The target was a 4'-phosphopantetheinyl transferase domain-containing protein from Bacteroidota: MIANDIISFINIESKYRIASDKALKIIFHPDEYNLLNNYSQVLLSSLLWTCKESAYKIMMKNGFRRAFAPSLYCVSISASENSIFSGTVSYNNSHVCAYYSGVTDSFINTIAAVSKKSLPFIFHKIFSVNTSEEKDVRICNEISKSLNIPVSNIELKRNYWGIPELIIDGKKSNIEISLSNDASYISLAYLS

The starting design was a 63-residue minibinder: MRVRLVRDEDGNIIPIIYPDDDDDDDGDISFLDAFNAALYVLDQNDEIDDEEFDVKEILEKIR

Structure prediction before any mutation:
């Protein structure tokens, strides 16, 4: 099972108050506060949020049906190199996923999988859409290009729980897909 | 989309975001919107023990 999540920095600065002093009370697990010794609050809050929403998506794919409680997820950082982060996420002391996060001037994007061994095999791409584009049409075009399959053979559906499913040649594919968007950005991830 | 803010026995705020809103109603209310609404509520009253609210209603007050 895989997931992803993207947050644009323009929305962090203008729409979301993720850097506020009270943001800590909503986002942080008690064991995460010591990370503030090494990372800025804006960066850390953004990273933790993308990791926790990604973990929640993975849990939902695995049959979890409870509400999202961000402070009950705990993110660890196993490696940190200029703008690239990796580690794990737990929920109630149980492993949920491993993650890989990239930070640019424009956004933070996280990809996650239950096993860290799956992370290198996840296809992921971030692209921008204008207001006149249909998001699902653009997503199918990008999948068509990366899989080298005619776009007419591809259909994107969402199940009862809102989880995206890829349909190829009229049949549910074994390719697992995850989608996230913020501002003009779409983050596409799939595992073949 | 609804949020519940609950204070646990140690005094920590536990935000609970219920994703049961009808996303197909094109409200486009994200979990980050719910987070922003929760911050607004905490700004109004930092002594909350248990509070539940509708995200859309709170976001309209922020405007």
């Amino acid at each position: 099972m895989i997931a992803n999540d993207i947050i644009s920095f323009i929305n962090i600065e203008s729409k979301y108050r993720i850097a506020s002093d009270k943001a800590l009370k909503i986002i942080f697990h008690p064991d995460e506060y010591n990370l503030l010794n090494n990372y800025s609050q804006v960066l850390l809050s953004s990273l933790l949020w993308t990791c926790k929403e990604s973990a929640y998506k993975i849990m939902m794919k695995n049959g979890f049906r409870r509400a999202f409680a961000p402070s009950l997820y705990c993110v660890s950082i196993s490696a940190s190199e200029n703008s690239i982060f990796s580690g794990t996420v737990s929920y109630n002391n149980s492993h949920v996923c491993a993650y890989y996060s990239g930070v640019t001037d424009s956004f933070i994007n996280t990809i996650a999988a239950v096993s860290k061994k799956s992370l290198p095999f996840i296809f992921h791409k971030i692209f921008s859409v204008n207001t006149s584009e249909e998001k699902d049409v653009r997503i199918c075009n990008e999948i068509s290009k990366s899989l080298n399959i005619p776009v007419s053979n591809i259909e994107l559906k969402r199940n009862y729980w809102g989880i995206p499913e890829l349909i190829i040649d009229g049949k549910k594919s074994n390719i697992e897909i995850s989608l996230s968007n913020d501002a003009s950005y779409i983050s596409l991830a799939y595992l073949s | 989309m609804r949020v519940r803010l609950v204070r646990d026995e140690d005094g920590n705020i536990i935000p609970i975001i219920y994703p049961d809103d009808d996303d197909d109603d094109d409200g486009d209310i994200s979990f980050l919107d719910a987070f922003n609404a929760a911050l607004y509520v905490l700004d109004q009253n930092d002594e909350i023990d248990d509070e539940e609210f509708d995200v859309k209603e709170i976001l309209e007050k922020i405007r």

The site combined a hydrophobic helical surface (target I18, A23, I26, I27, W49 and Y56) with a loop running from R66 to A69, and had K15, R17 and K22 as nearby positive charges. The binder laid its first helix on that surface and paired its second strand with the loop at target F68. All structures and outcomes here are model predictions, and none has been checked by experiment. Each mutant was compared with the parent, the best design up to that point.

The first mutant, Y18→E with F31→L and N36→L, was far inferior by the score. In the parent, Y18 rested on target A67, F31 lay against target E53, Y56 and F68, and N36 hydrogen-bonded to the backbone of target K15. The mutant could not be placed reliably, leaving no way to apportion the loss.

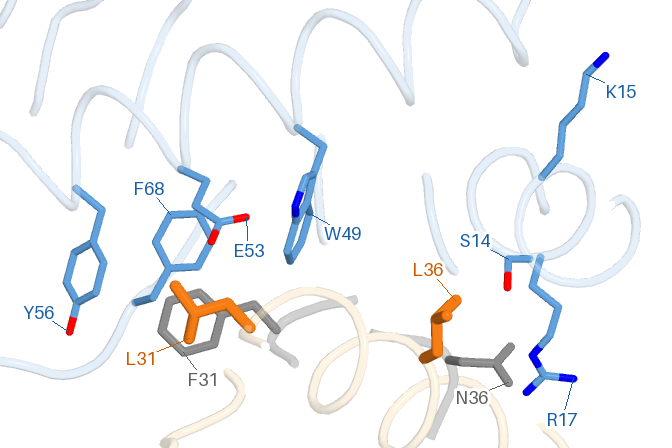
F31→L and N36→L near target K15, E53, Y56 and F68, with old side chains gray, new ones orange and target residues blue. Dashes in these pictures mark polar contacts in a single prediction; the text counts only contacts that most of the models share.

I17→Y with Y18→V was computed to be unfavorable. The tyrosine kept the backbone hydrogen bond and packing that I17 had with target F68 and also reached target W49 and P70, while V18 still met target A67. The contacts did not explain the decline.

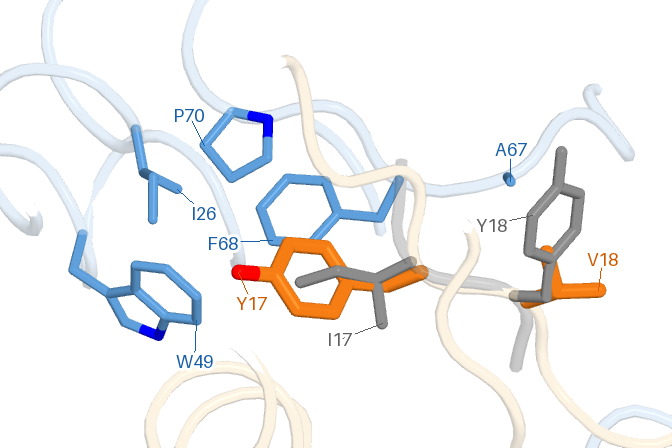
I17→Y and Y18→V with target W49, A67, F68 and P70.

Y18→E alone also came out inferior. The glutamate still lay on target A67, whose methyl group offers nothing to a carboxylate. With valine having fallen short as well, albeit in a double mutant, a broad ring may have suited this strand position better.

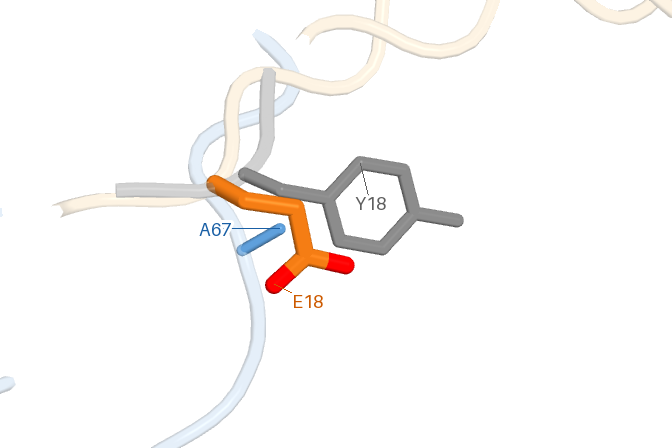
Y18→E beside target A67.

N36→F with K61→E was superior by the score and became the parent. Position 36, in the first helix, traded its hydrogen bond to target K15 for packing on target Y16. Position 61, in the second helix, had no lasting contact in either form. Added nonpolar packing was the likelier cause, though the charge reversal was not tested separately.

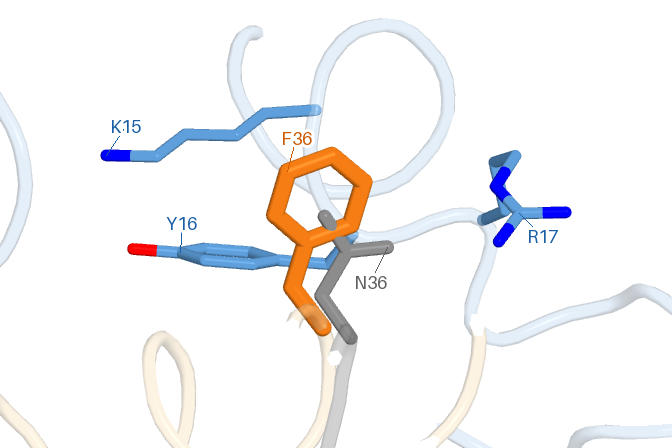
N36→F with target K15, Y16 and R17.

Combining P15→A, D22→L and L32→S was computed to be strongly unfavorable, and no trustworthy complex emerged. Binder P15 had packed on target I26, the loop residue D22 had grazed target Y160, and L32 had sat among target I7, Y16 and W49. A small polar serine in that hydrophobic spot was an obvious suspect, but only one of three.

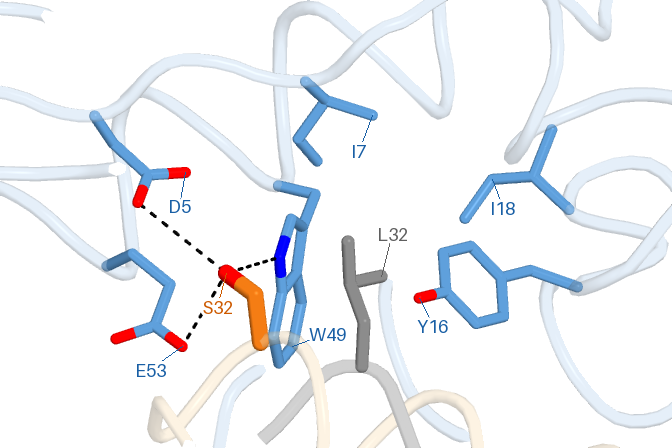
L32→S with target I7, Y16, I18 and W49.

The mutant carrying I17→V, F35→Y and F36→L scored far below the parent, again without a dependable pose. It altered the strand's contact with target F68, the helix's contact with target Y16, and F35, which had nestled among target I18, A23, I26, I27 and W49. A hydroxyl could be costly in such nonpolar surroundings, although its effect was not isolated.

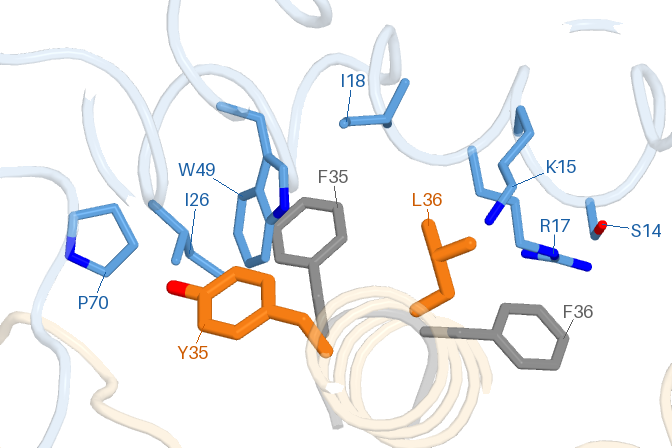
F35→Y and F36→L with target R17, I18, I26 and W49.

F31→L by itself was markedly inferior. Leucine kept target E53 and F68 but no longer reached Y56, and binder I13 came off target I26. In this parent, the smaller side chain apparently could not cover what the ring had covered.

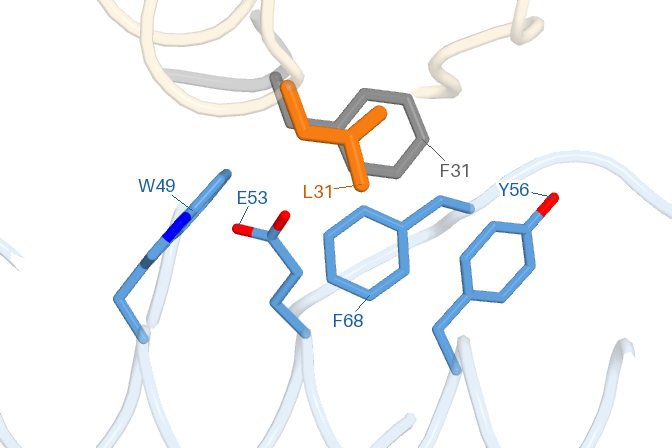
F31→L with target W49, E53, Y56 and F68.

For I17→V alone, the computed effect was strongly unfavorable. Binder I17 had both packed on target F68 and paired with its backbone, whereas the mutant had no convincing placement. Valine can make the same backbone bond and lacks only one carbon, so the size of the loss was hard to explain. This edit could by itself have accounted for the earlier triple mutant that contained it.

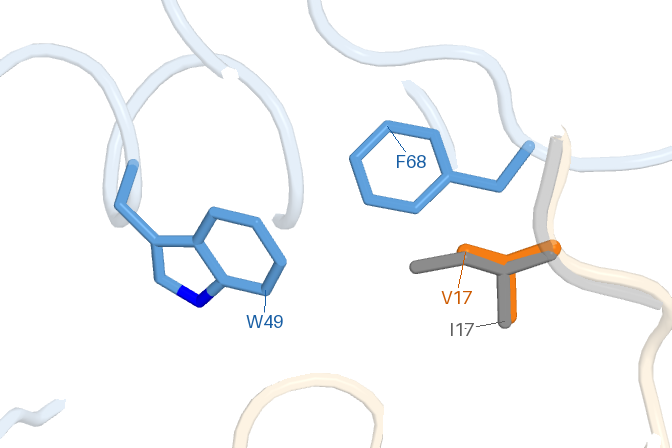
I17→V near target W49 and F68.

P15→L proved superior by the score and was carried forward. Leucine retained proline's contact with target I26 and extended to target P70, while binder L42 gained a hydrogen bond to target K22 involving the backbone. The longer side chain plausibly bridged helix and loop better, and the edit also gave the strand a backbone NH that proline lacks.

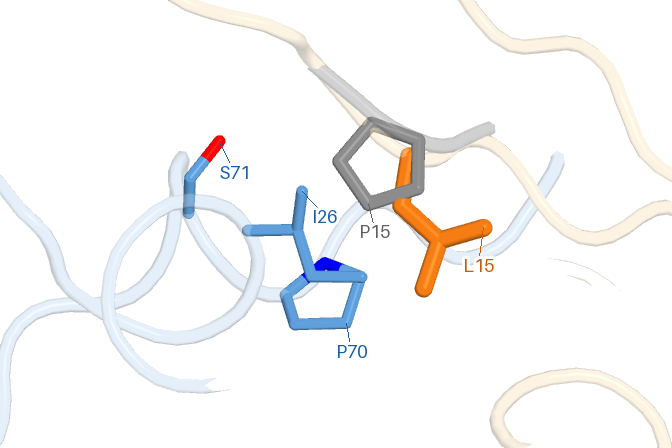
P15→L with target I26, P70 and S71.

I17→P was far inferior to this new parent. Position 17 lost both its packing and its backbone bond with target F68, as might be expected for a residue with no NH to donate, although the valine result suggested that side-chain fit mattered too. The binder shifted: L15 left target I26 and P70 to pair with F68, and Y18 gave up target A67 to binder I16. A new hydrogen bond from binder N12 to target S71 did not make up the difference.

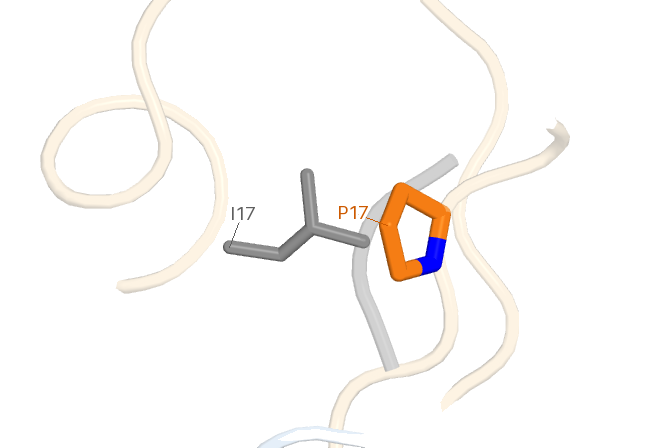
I17→P, with the old binder laid onto the new pose.

F31→L, V41→I and I62→M together were computed to be favorable, and this mutant became the parent. L31 now touched target W49 as well as E53, Y56 and F68. I41, like the valine before it, made no persistent contact, and M62 only brushed target R17. The strand slid along the target loop: L15 left target I26 and P70 and took over the F68 backbone bond, I17 paired with target R66, I14 packed on target A69, and N12 bonded to target S71. Since F31→L alone had been harmful, its effect evidently depended on context, perhaps on L15 or the two accompanying edits.

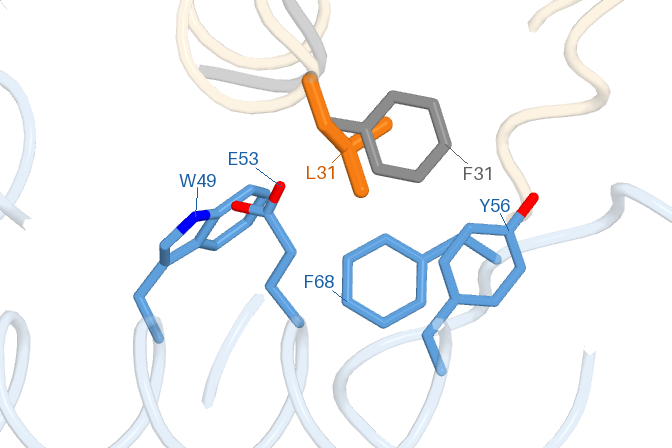
F31→L with target W49, E53, Y56 and F68.

L15→I was inferior by a wide margin. Isoleucine packed on target I26 and P70, and the strand slipped back to its earlier register, with I17 on target F68 and Y18 on target A67. The binder's contacts with target R66, A69 and S71 were lost. Branching next to the backbone may have been incompatible with the pairing that leucine allowed.

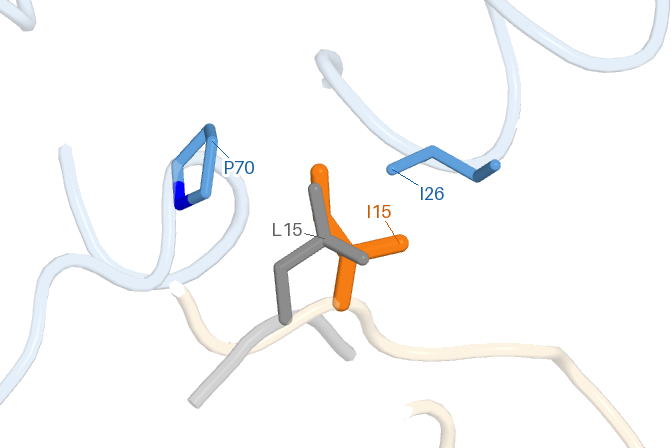
L15→I with target I26 and P70, the old binder laid onto the new pose.

The computed result for I13→N with F35→V was unfavorable. Binder I13 had packed on target I26, whereas asparagine merely skimmed K25 and I26. Of the target residues around F35 (A23, I26, I27 and W49), valine reached only W49. The strand again reverted to pairing I17 with target F68. Both edits removed nonpolar surface from around target I26, so either could have contributed.

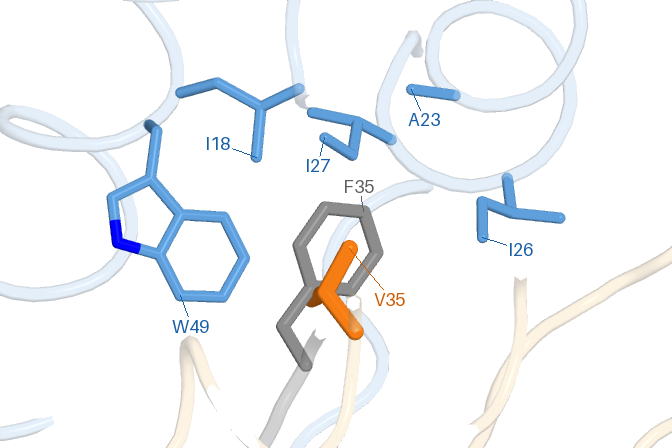
F35→V with target A23, I26, I27 and W49.

D46→T fell far below the parent by the score. This loop aspartate had formed a salt bridge with target K22, and the short, neutral threonine found no stable partner. Binder F36 also left target S14. Binder L32 and D33 gained contacts with target Y16, and D33 a salt bridge with target K15, but these did not compensate, suggesting that the charge pair at K22 was particularly valuable.

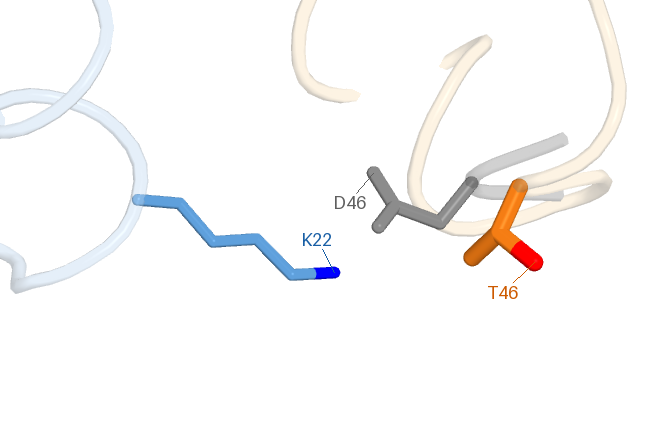
D46→T beside target K22.

F35→D was computed to be highly unfavorable and gave no credible complex. The edit replaced the ring lying among target A23, I26, I27 and W49 with a small charged group. It presumably both emptied the pocket and made it costly to occupy, since a carboxylate would shed water there with little in return.

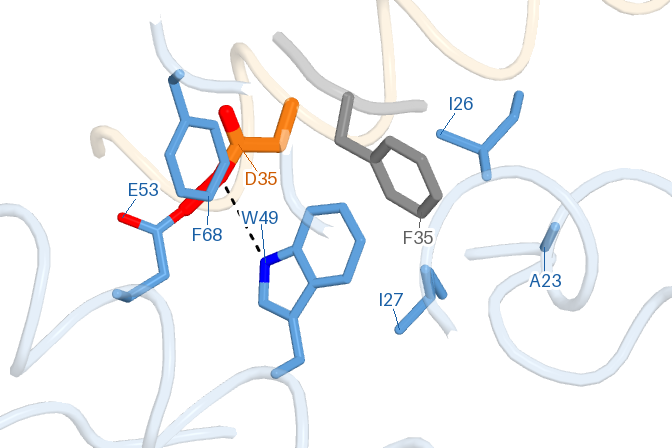
F35→D with target A23, I26, I27 and W49.

L31→I with F35→W was greatly inferior. I31 kept target W49, Y56 and F68 but lost E53. The tryptophan held on to target I26 but lay against A69 and P70 in place of A23, I27 and W49, as though too large for the phenylalanine's pocket. Binder F36 and L39 picked up target A23 and I26 respectively, while binder N12, I13 and F36 lost target S71, I26 and S14. The two edits' shares could not be separated.

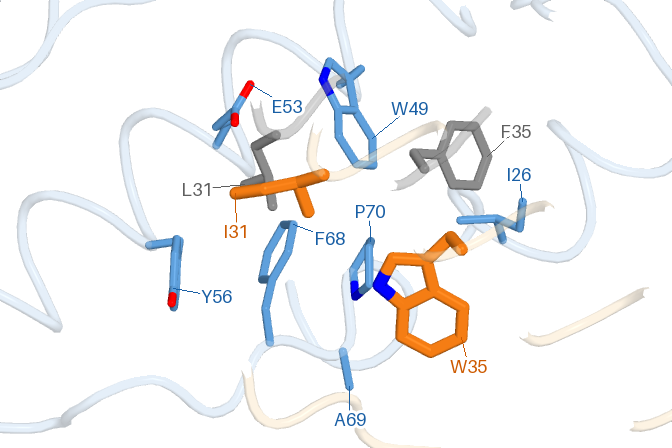
F35→W and L31→I with target I26, W49, Y56, F68, A69 and P70.

The best design overall carried P15→L, F31→L, N36→F, V41→I, K61→E and I62→M. It was far superior to the start by the score, and its interface was predicted with confidence. Its sequence was: MRVRLVRDEDGNIILIIYPDDDDDDDGDISLLDAFFAALYILDQNDEIDDEEFDVKEILEEMR

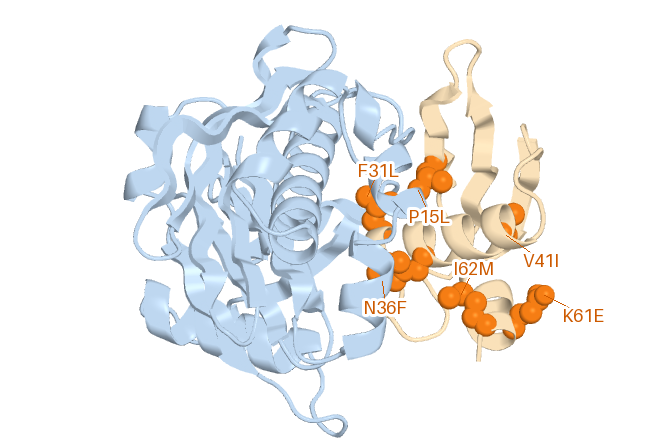
The whole final complex, with the target pale blue, the binder pale orange and side chains that differ from the start as orange spheres.

For this target, the predictions favored a helix with a well-fitted hydrophobic face. Binder F35 sat at its center, against target A23, I26, I27 and W49, and every mutant that made it smaller, larger or more polar did worse, though only aspartate was tried alone. Around it were L32 on target I7 and W49, F36 on target S14, R17 and I18, and L39 on target K22 and A23. Position 31 called for a nonpolar side chain reaching target Y56 and F68, either phenylalanine or leucine depending on context.

The predictions also favored a strand paired with the target loop, with leucine at 15 bonded to F68 and isoleucine at 17 to R66. Binder I13 and I14 packed on target I26 and A69, and N12 bonded to target S71. At the rim, binder D43 and D46 met target K22, D28 met target K135, and P19 rested on target Y160 and W161. The edits they argued against most clearly were a charge at 35, removal of the acid at 46, isoleucine at 15 and, as tested in the earlier register, valine or proline at 17 and glutamate at 18.